Student: A glutamate sits among lysines and histidines on the helical face of this target, a WXG100 family type VII secretion target from Streptomyces. What suits such a site?

The target sequence is: MAASGFDVDTHQLKNEAPKFNRESAALAKAAEKLKHSLDGLGEPWGDDEQGKKFEGVYSPHRTQIERAAHALVKGLESIGKAMKDMADNHEEADRSNASGFTSQGGGVH

The starting binder, a nanobody numbered sequentially, is: QVQLVESGGGVVQPGRSLRLSCAASGSISSFNSVGWYRQAPGKQRELVASIYTGDGDTNYADSVKGRFTISRDNSKNTMYLQMNSLKPEDTAVYYCYAYDLLLPGRSGDDDYYYWGQGTQVTVSS

Predicted complex (target, then binder):
């Protein structure tokens, strides 16, 4: 069995990291589709006093939702990058440890 | 900054075709989506067609399905809108866009978008 200190599966991390980037793209796509649908509705509440009151509540919350989607898109991209970086760092450490171990083992021959 | 330059607009008779082009100064595959909006006089800007760059999926407004086709040539950083069977209702200024949700946010409808200058399409006898 592989030693527990070397159990990080860098191949799995590299395979899973792109999934976060795909989910980021899917979220961006969903957010954009919602924006297009809302834009297509216009302002069905009108511009009288009650309509303007509704607009005053609606527009800021719509902006908040769009900004939240932006933050989630960025977060998913960052997670994917972090997983790839972790895999790359572990591969470099494994090469260094294996090289050092091989050098000690090679001295037997 | 990305610059988008439209071409191909004009005046045509109903039932005829036009092809719009949009050349980008940067890689169009790096955006979340690219596509076309239009705005007719007295109406709000509406989506016409888009390509989602992550999966290549396309989306069309119901009013243009089956008549318009969006496409892209990544090697030329150019996207196209083939407009067949044009109707007077298609008369509008057509804008190409590139959408990138990773851009710094601003308030308003134009957050995360690069826009072209627009090209006029007029369908009339």

Tutor: That glutamate is the target's E32, initially hydrogen-bonded to the binder's S33, Y97 and Y113. Every structure and binding outcome here is predicted by computation, not measured. Mutations are always in the binder, and each variant is compared with the reference, the best design so far.

Student: In CDR2, D57 forms a salt bridge with the target's K29. Is D57S predicted to bind more strongly or more weakly?

Tutor: More weakly, with no reliable pose, so we keep the start. Serine probably cannot replace the charge pairing.

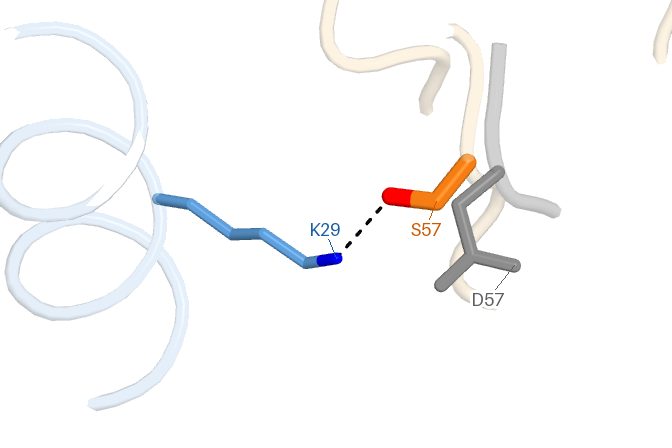
D57S beside the target's K29, with the old side chain gray, the new one orange and target residues blue. In every panel, a dashed line is a polar contact in that particular model; some don't hold up in repeat predictions, and the text doesn't count them.

Student: In CDR3, Y99 rests against the target's E32, and L102 against its V73, K74 and E77. With Y99F and L102S, would predicted binding stay the same?

Tutor: No, it would increase, making this the reference. F99 touches the target's E32 and H70, while S102 has no lasting contact. The binder's framework Y37 switches its hydrogen bond from H36 to D39. Neither mutation can be credited alone.

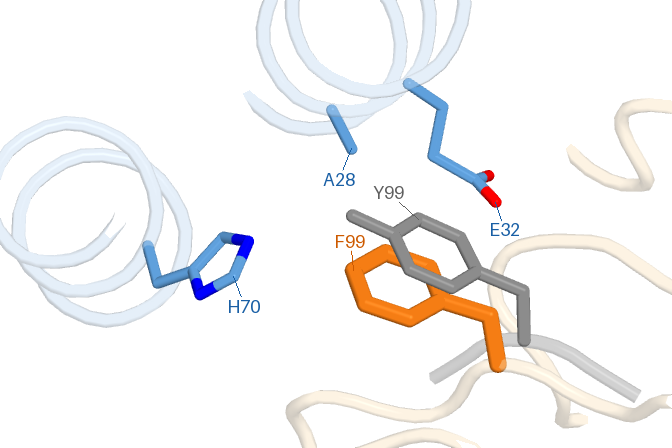
Y99F with the target's A28, E32 and H70.

Student: S50 in CDR2 grazes the target's H36, F99 touches its E32 and H70, and Y112 in CDR3 its H70 and K74. What is expected from S50D, F99V and Y112I?

Tutor: Probably improved binding; all three carry forward. V99 keeps E32 and I112 keeps H70. The binder's N32 gains a hydrogen bond to E32, and its R45 a salt bridge to D39. Smaller side chains may let it settle better, despite D50's like charge near E32.

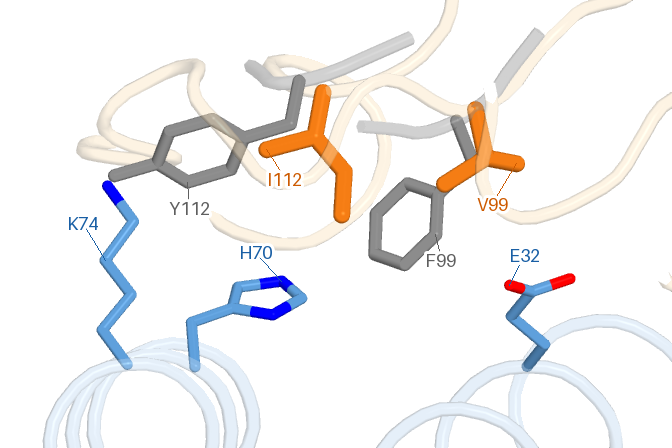
Y112I and F99V with the target's E32, H70 and K74.

Student: Besides that D50, there is L101 in CDR3, against the target's A28. Do D50Q and L101Q strengthen or weaken predicted binding?

Tutor: Neither; it is about equal, and the reference stays. Q50 hydrogen-bonds to the target's E32 and H36, and Q101 to H70. Losing the binder's N32 hydrogen bond and its D110 salt bridge to K35 may offset that.

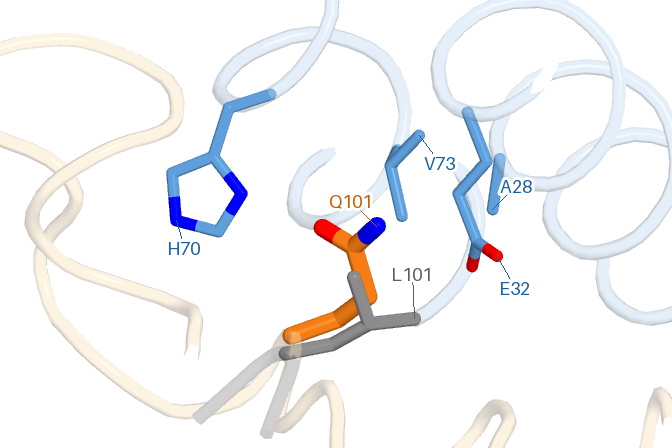
L101Q with the target's A28, E32, H70 and V73.

Student: In CDR3, S107 and G108 skim the target's T63, G108 also skims E66 and R67, and I112 lies on H70. Would S107L, G108N and I112L leave predicted binding unchanged?

Tutor: No, it would decrease, so they are dropped. L107 reaches the target's A31, A69 and H70, and N108 its A31 and K35. But L112 hardly meets H70, and the binder's N32 and V99 lose E32. The loop apparently gains contacts at the expense of better ones.

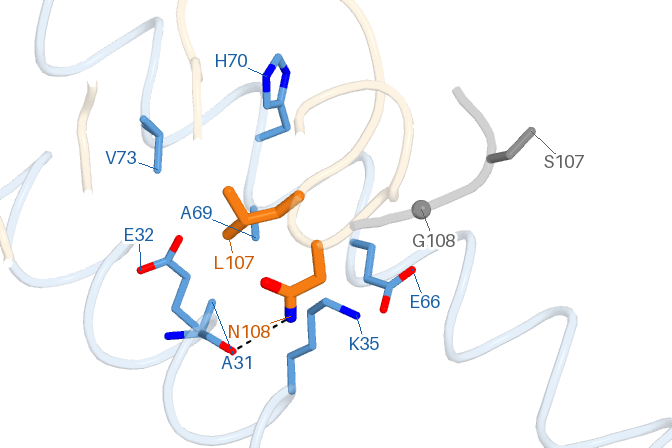
S107L and G108N, old binder overlaid on the new pose, with target residues including A31, K35 and H70.

Student: D109 in CDR3 touches the target's K35 and E66, hydrogen-bonding to the latter through its backbone despite their like charges. What should we expect from D109N?

Tutor: Probably much diminished binding, so it is discarded. N109 still touches both, but the backbone bond disappears, as does the binder's R45 salt bridge to D39. Those losses may outweigh any relief from repulsion.

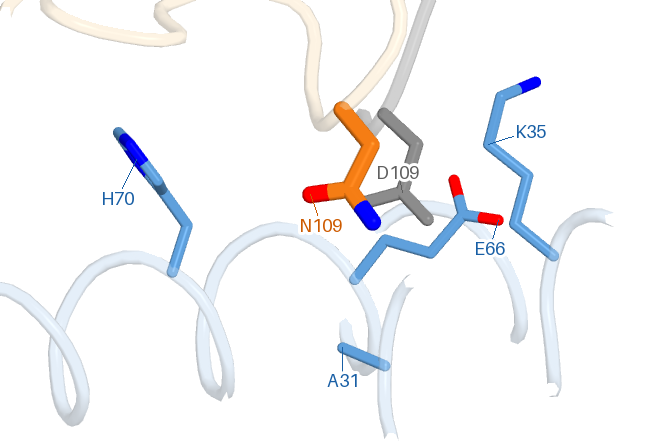
D109N with the target's A31, K35, E66 and H70.

Student: Y52 in CDR2 covers the target's K29 and E32, and D57 pairs with K29. Is the prediction for Y52Q with D57E stronger or weaker binding?

Tutor: Far weaker, with no dependable pose; the reference stands. Losing the ring or lengthening the acid could each be responsible.

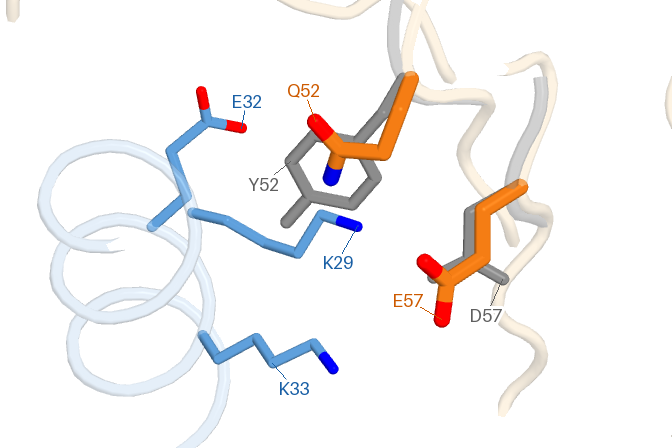
Y52Q and D57E, overlaid on the earlier pose, with the target's K29, E32 and K33.

Student: N32 in CDR1 hydrogen-bonds to the target's E32, Y52 covers K29 and E32, and L101 touches A28. Would predicted binding hold steady with N32R, Y52W and L101E?

Tutor: No, it would fall sharply, and none is kept. No convincing pose emerges. Two bulkier residues may crowd the helix, though the cause isn't isolated.

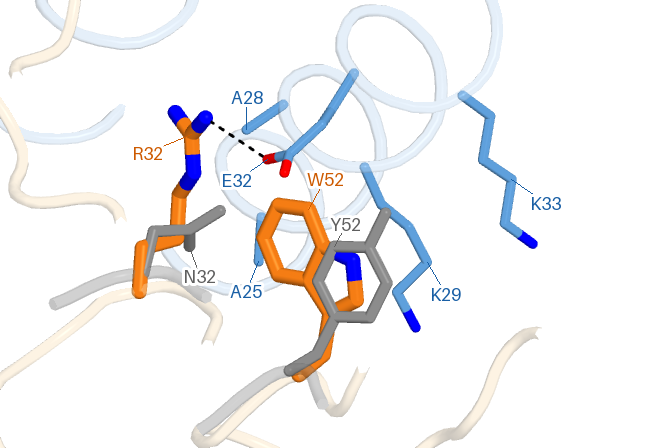
Y52W and N32R with target residues including A28, K29 and E32.

Student: Y52 and V99 both touch the target's E32, and I112 its H70. What is the expected outcome of Y52F, V99Y and I112F?

Tutor: Probably far poorer binding, without a settled pose, so we move on. Earlier references had rings at 99 and 112, so rings there aren't impossible. The missing hydroxyl at 52 is another suspect.

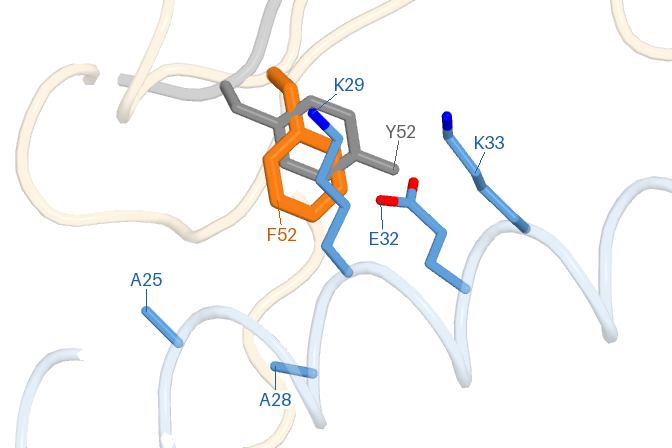
Y52F with target residues including K29, E32 and K33.

Student: S102 brushes the target's K74, and D109 lies against its K35 and E66. For S102G with D109E, is modelled binding stronger or weaker?

Tutor: Much weaker, and no pose is trustworthy; both are dropped. Glycine might loosen the loop, or the longer acid might approach E66 too closely.

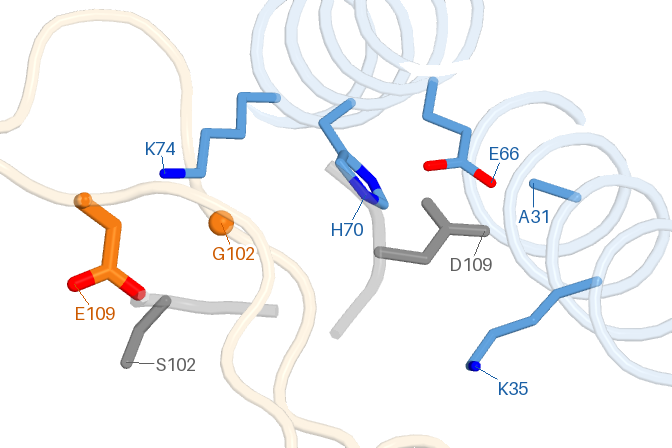
D109E and S102G, overlaid on the earlier pose, with target residues including K35, E66 and K74.

Student: G105 in CDR3 only grazes the target's R67 and H70. If G105A were the only difference, would predicted binding remain the same?

Tutor: No, it would rise, giving a new reference. A105 rests on H70. The methyl group plausibly fills a small gap, and alanine may also steady the loop.

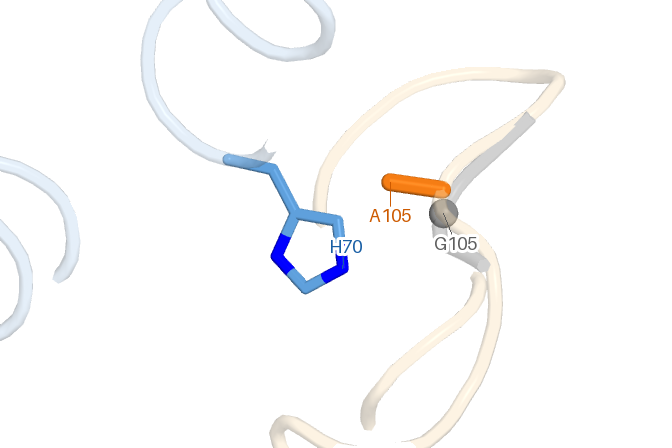
G105A beside the target's H70.

Student: S102 still only brushes the target's K74. What is expected of S102E?

Tutor: Probably a large loss of binding, so serine stays. E102 lands near the target's E77, suggesting repulsion. The binder's Y113 also loses its hydrogen bond to H36, although Y37 and Y97 gain one each.

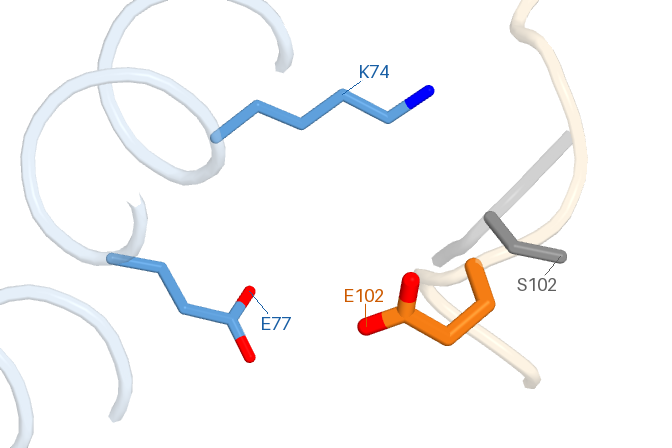
S102E with the target's K74 and E77.

Student: L101's backbone hydrogen-bonds to the target's H70, while Y113 in CDR3 touches K35 and hydrogen-bonds to H36. Do L101A and Y113W make predicted binding stronger or weaker?

Tutor: Far weaker; neither is retained. The pose shifts, with W113 against the target's E32, K35 and H36, and A101 skimming V73, K74 and E77. The binder's N32 and Y52 lose E32, perhaps because the redistributed bulk tilts it.

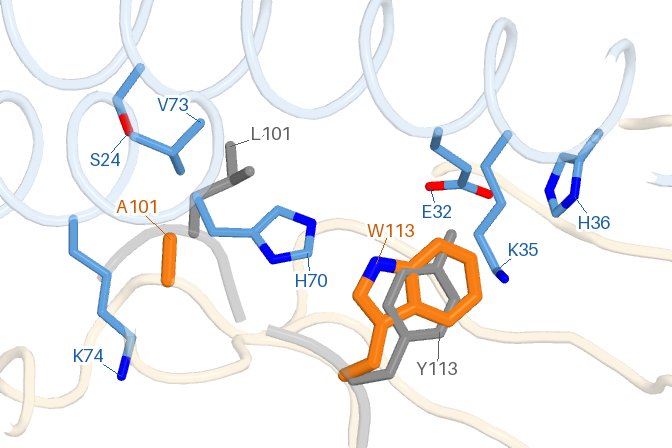
Y113W and L101A, old binder overlaid on the new pose, with target residues including K35, H36 and H70.

Student: N32 hydrogen-bonds to the target's E32, S102 brushes K74, and I112 rests on H70. Would N32V, S102T and I112N leave modelled binding as it is?

Tutor: No, it would drop steeply, with no credible pose, so the reference holds. Valine's side chain cannot hydrogen-bond and asparagine is less hydrophobic than isoleucine; either might matter.

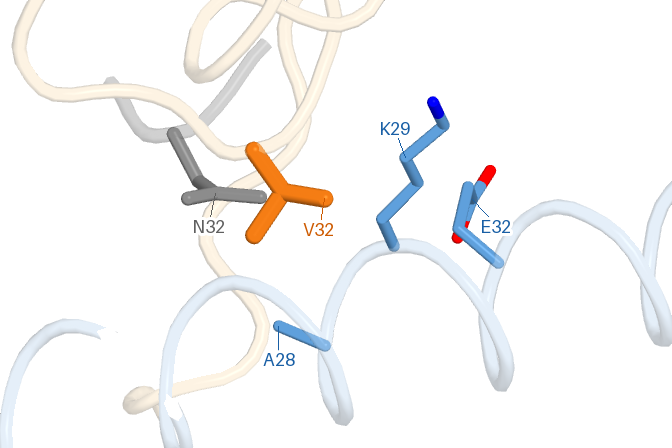
N32V with the target's A28, K29 and E32.

Student: D55 in CDR2 pairs with the target's K29, and D110 in CDR3 with K35. G108 skims T63, E66 and R67. What is expected from D55N, G108D and D110G?

Tutor: Probably much reduced binding, and the pose is unresolved; all are discarded. Removing two lysine partners while adding an acid near E66 is a plausible cause.

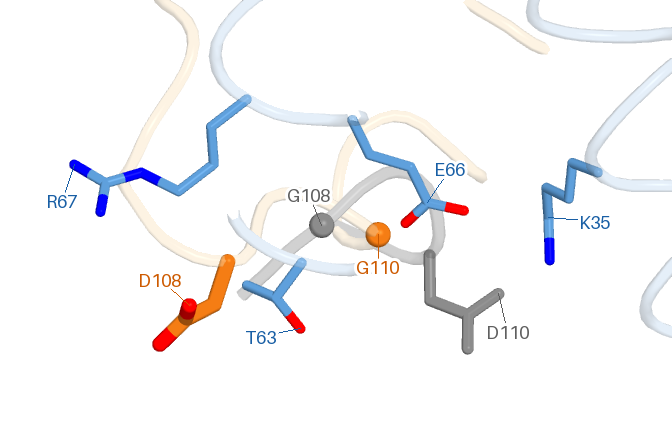
G108D and D110G, overlaid on the earlier pose, with the target's K35, T63, E66 and R67.

Student: D109 touches the target's K35 and E66, with that backbone bond to E66. Is D109Y predicted to be the stronger or weaker binder?

Tutor: Stronger, and it becomes the reference. Y109 keeps the backbone bond and spreads across the target's A31, E32, K35, E66 and H70. The binder's Y52 gains a hydrogen bond to E32, and L101 settles against H70. Asparagine also removed the charge and fared poorly, so the ring's broad contact is the likelier explanation.

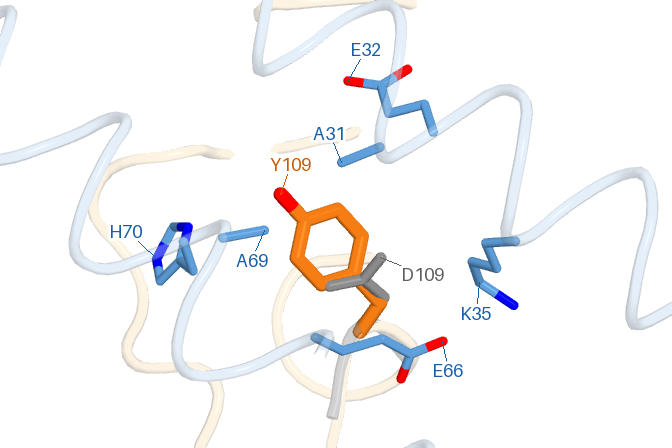
D109Y with the target's A31, E32, K35, E66, A69 and H70.

Student: Y97, at the base of CDR3, now hardly reaches the target's H36. With Y97F alone, would predicted binding remain the same?

Tutor: Yes, roughly, and we keep tyrosine. F97 leans on H36, while the binder's D50 comes near the like-charged E32. The hydroxyl seems dispensable here.

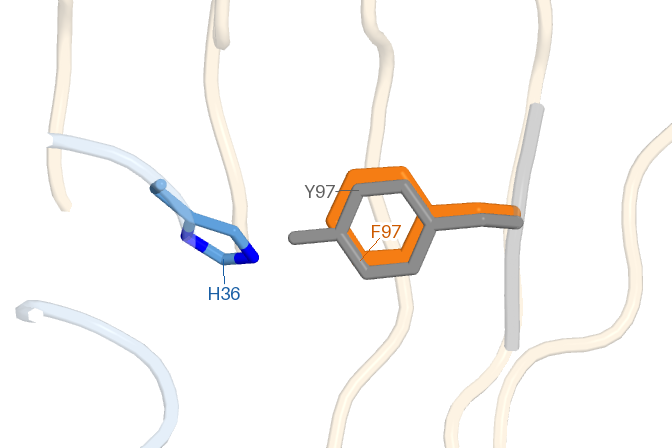
Y97F beside the target's H36.

Student: V99 sits against the target's E32. What is the expected effect of V99K?

Tutor: Probably far weaker binding, with no reliable pose, so valine stays. Despite the opposite charge on E32, lysine may be hard to bury in a spot that has accepted only uncharged residues.

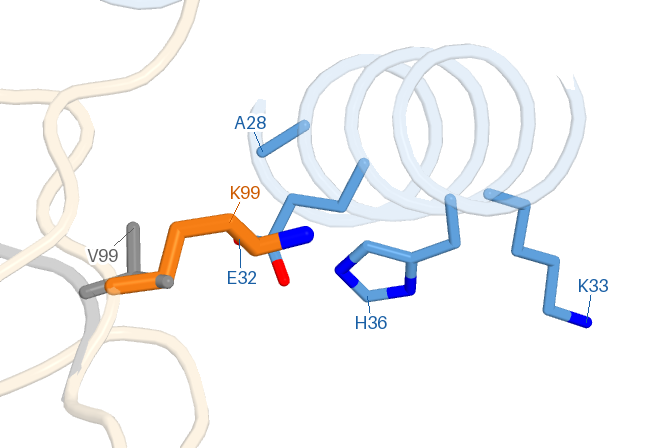
V99K, overlaid on the earlier pose, with the target's A28, E32, K33 and H36.

Student: S102 brushes the target's K74, and Y109 spans its A31, E32, K35, E66 and H70. Do S102L and Y109D strengthen or weaken predicted binding?

Tutor: They weaken it greatly, leaving no convincing pose, and are dropped. Both restore starting residues. Losing the ring probably contributes, but leucine's share is unknown.

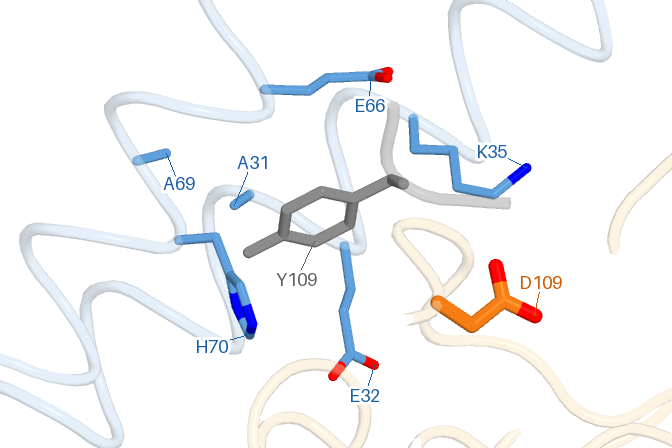
Y109D, overlaid on the earlier pose, with target residues including K35, E66 and H70.

Student: Which design is best overall?

Tutor: The one carrying S50D, Y99V, L102S, G105A, D109Y and Y112I. It is predicted to bind far better than the start, with moderate confidence in its interface.

Its sequence is: QVQLVESGGGVVQPGRSLRLSCAASGSISSFNSVGWYRQAPGKQRELVADIYTGDGDTNYADSVKGRFTISRDNSKNTMYLQMNSLKPEDTAVYYCYAVDLSLPARSGYDDIYYWGQGTQVTVSS

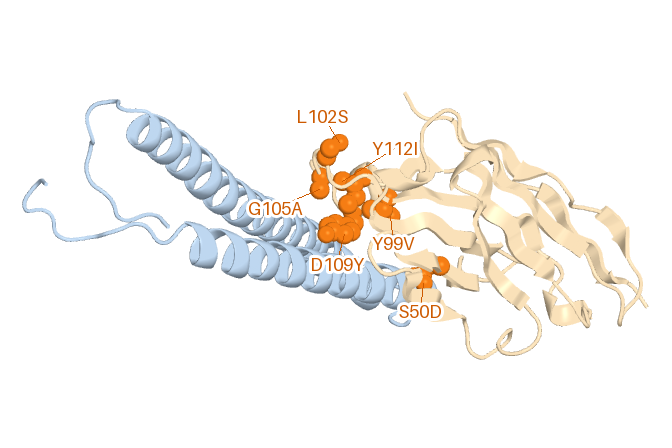
The final complex, target pale blue and binder pale orange, with side chains that differ from the start as orange spheres.

Student: What does this target want from a binder?

Tutor: The predictions favor surrounding the target's E32 with hydrogen-bond donors, the binder's N32, S33 and Y52, beside an uncharged V99. They favor acids opposite the target's lysines: D55 and D57 for K29, and D110 for K35. The binder's Y37 and R45 engage the target's D39, while its L47 and Y113 meet H36.

Around the target's H70, they favor hydrophobic contact from the binder's L101, A105 and I112, plus a tyrosine at 109 spanning both helices. Only the gains at 105 and 109 come from single mutations.

They disfavor serine at 57, lysine at 99, glutamate at 102 and asparagine at 109. Every replacement of Y52 also fared poorly, though always alongside other mutations. Extra contacts appear to help only when the hold on the target's E32 survives.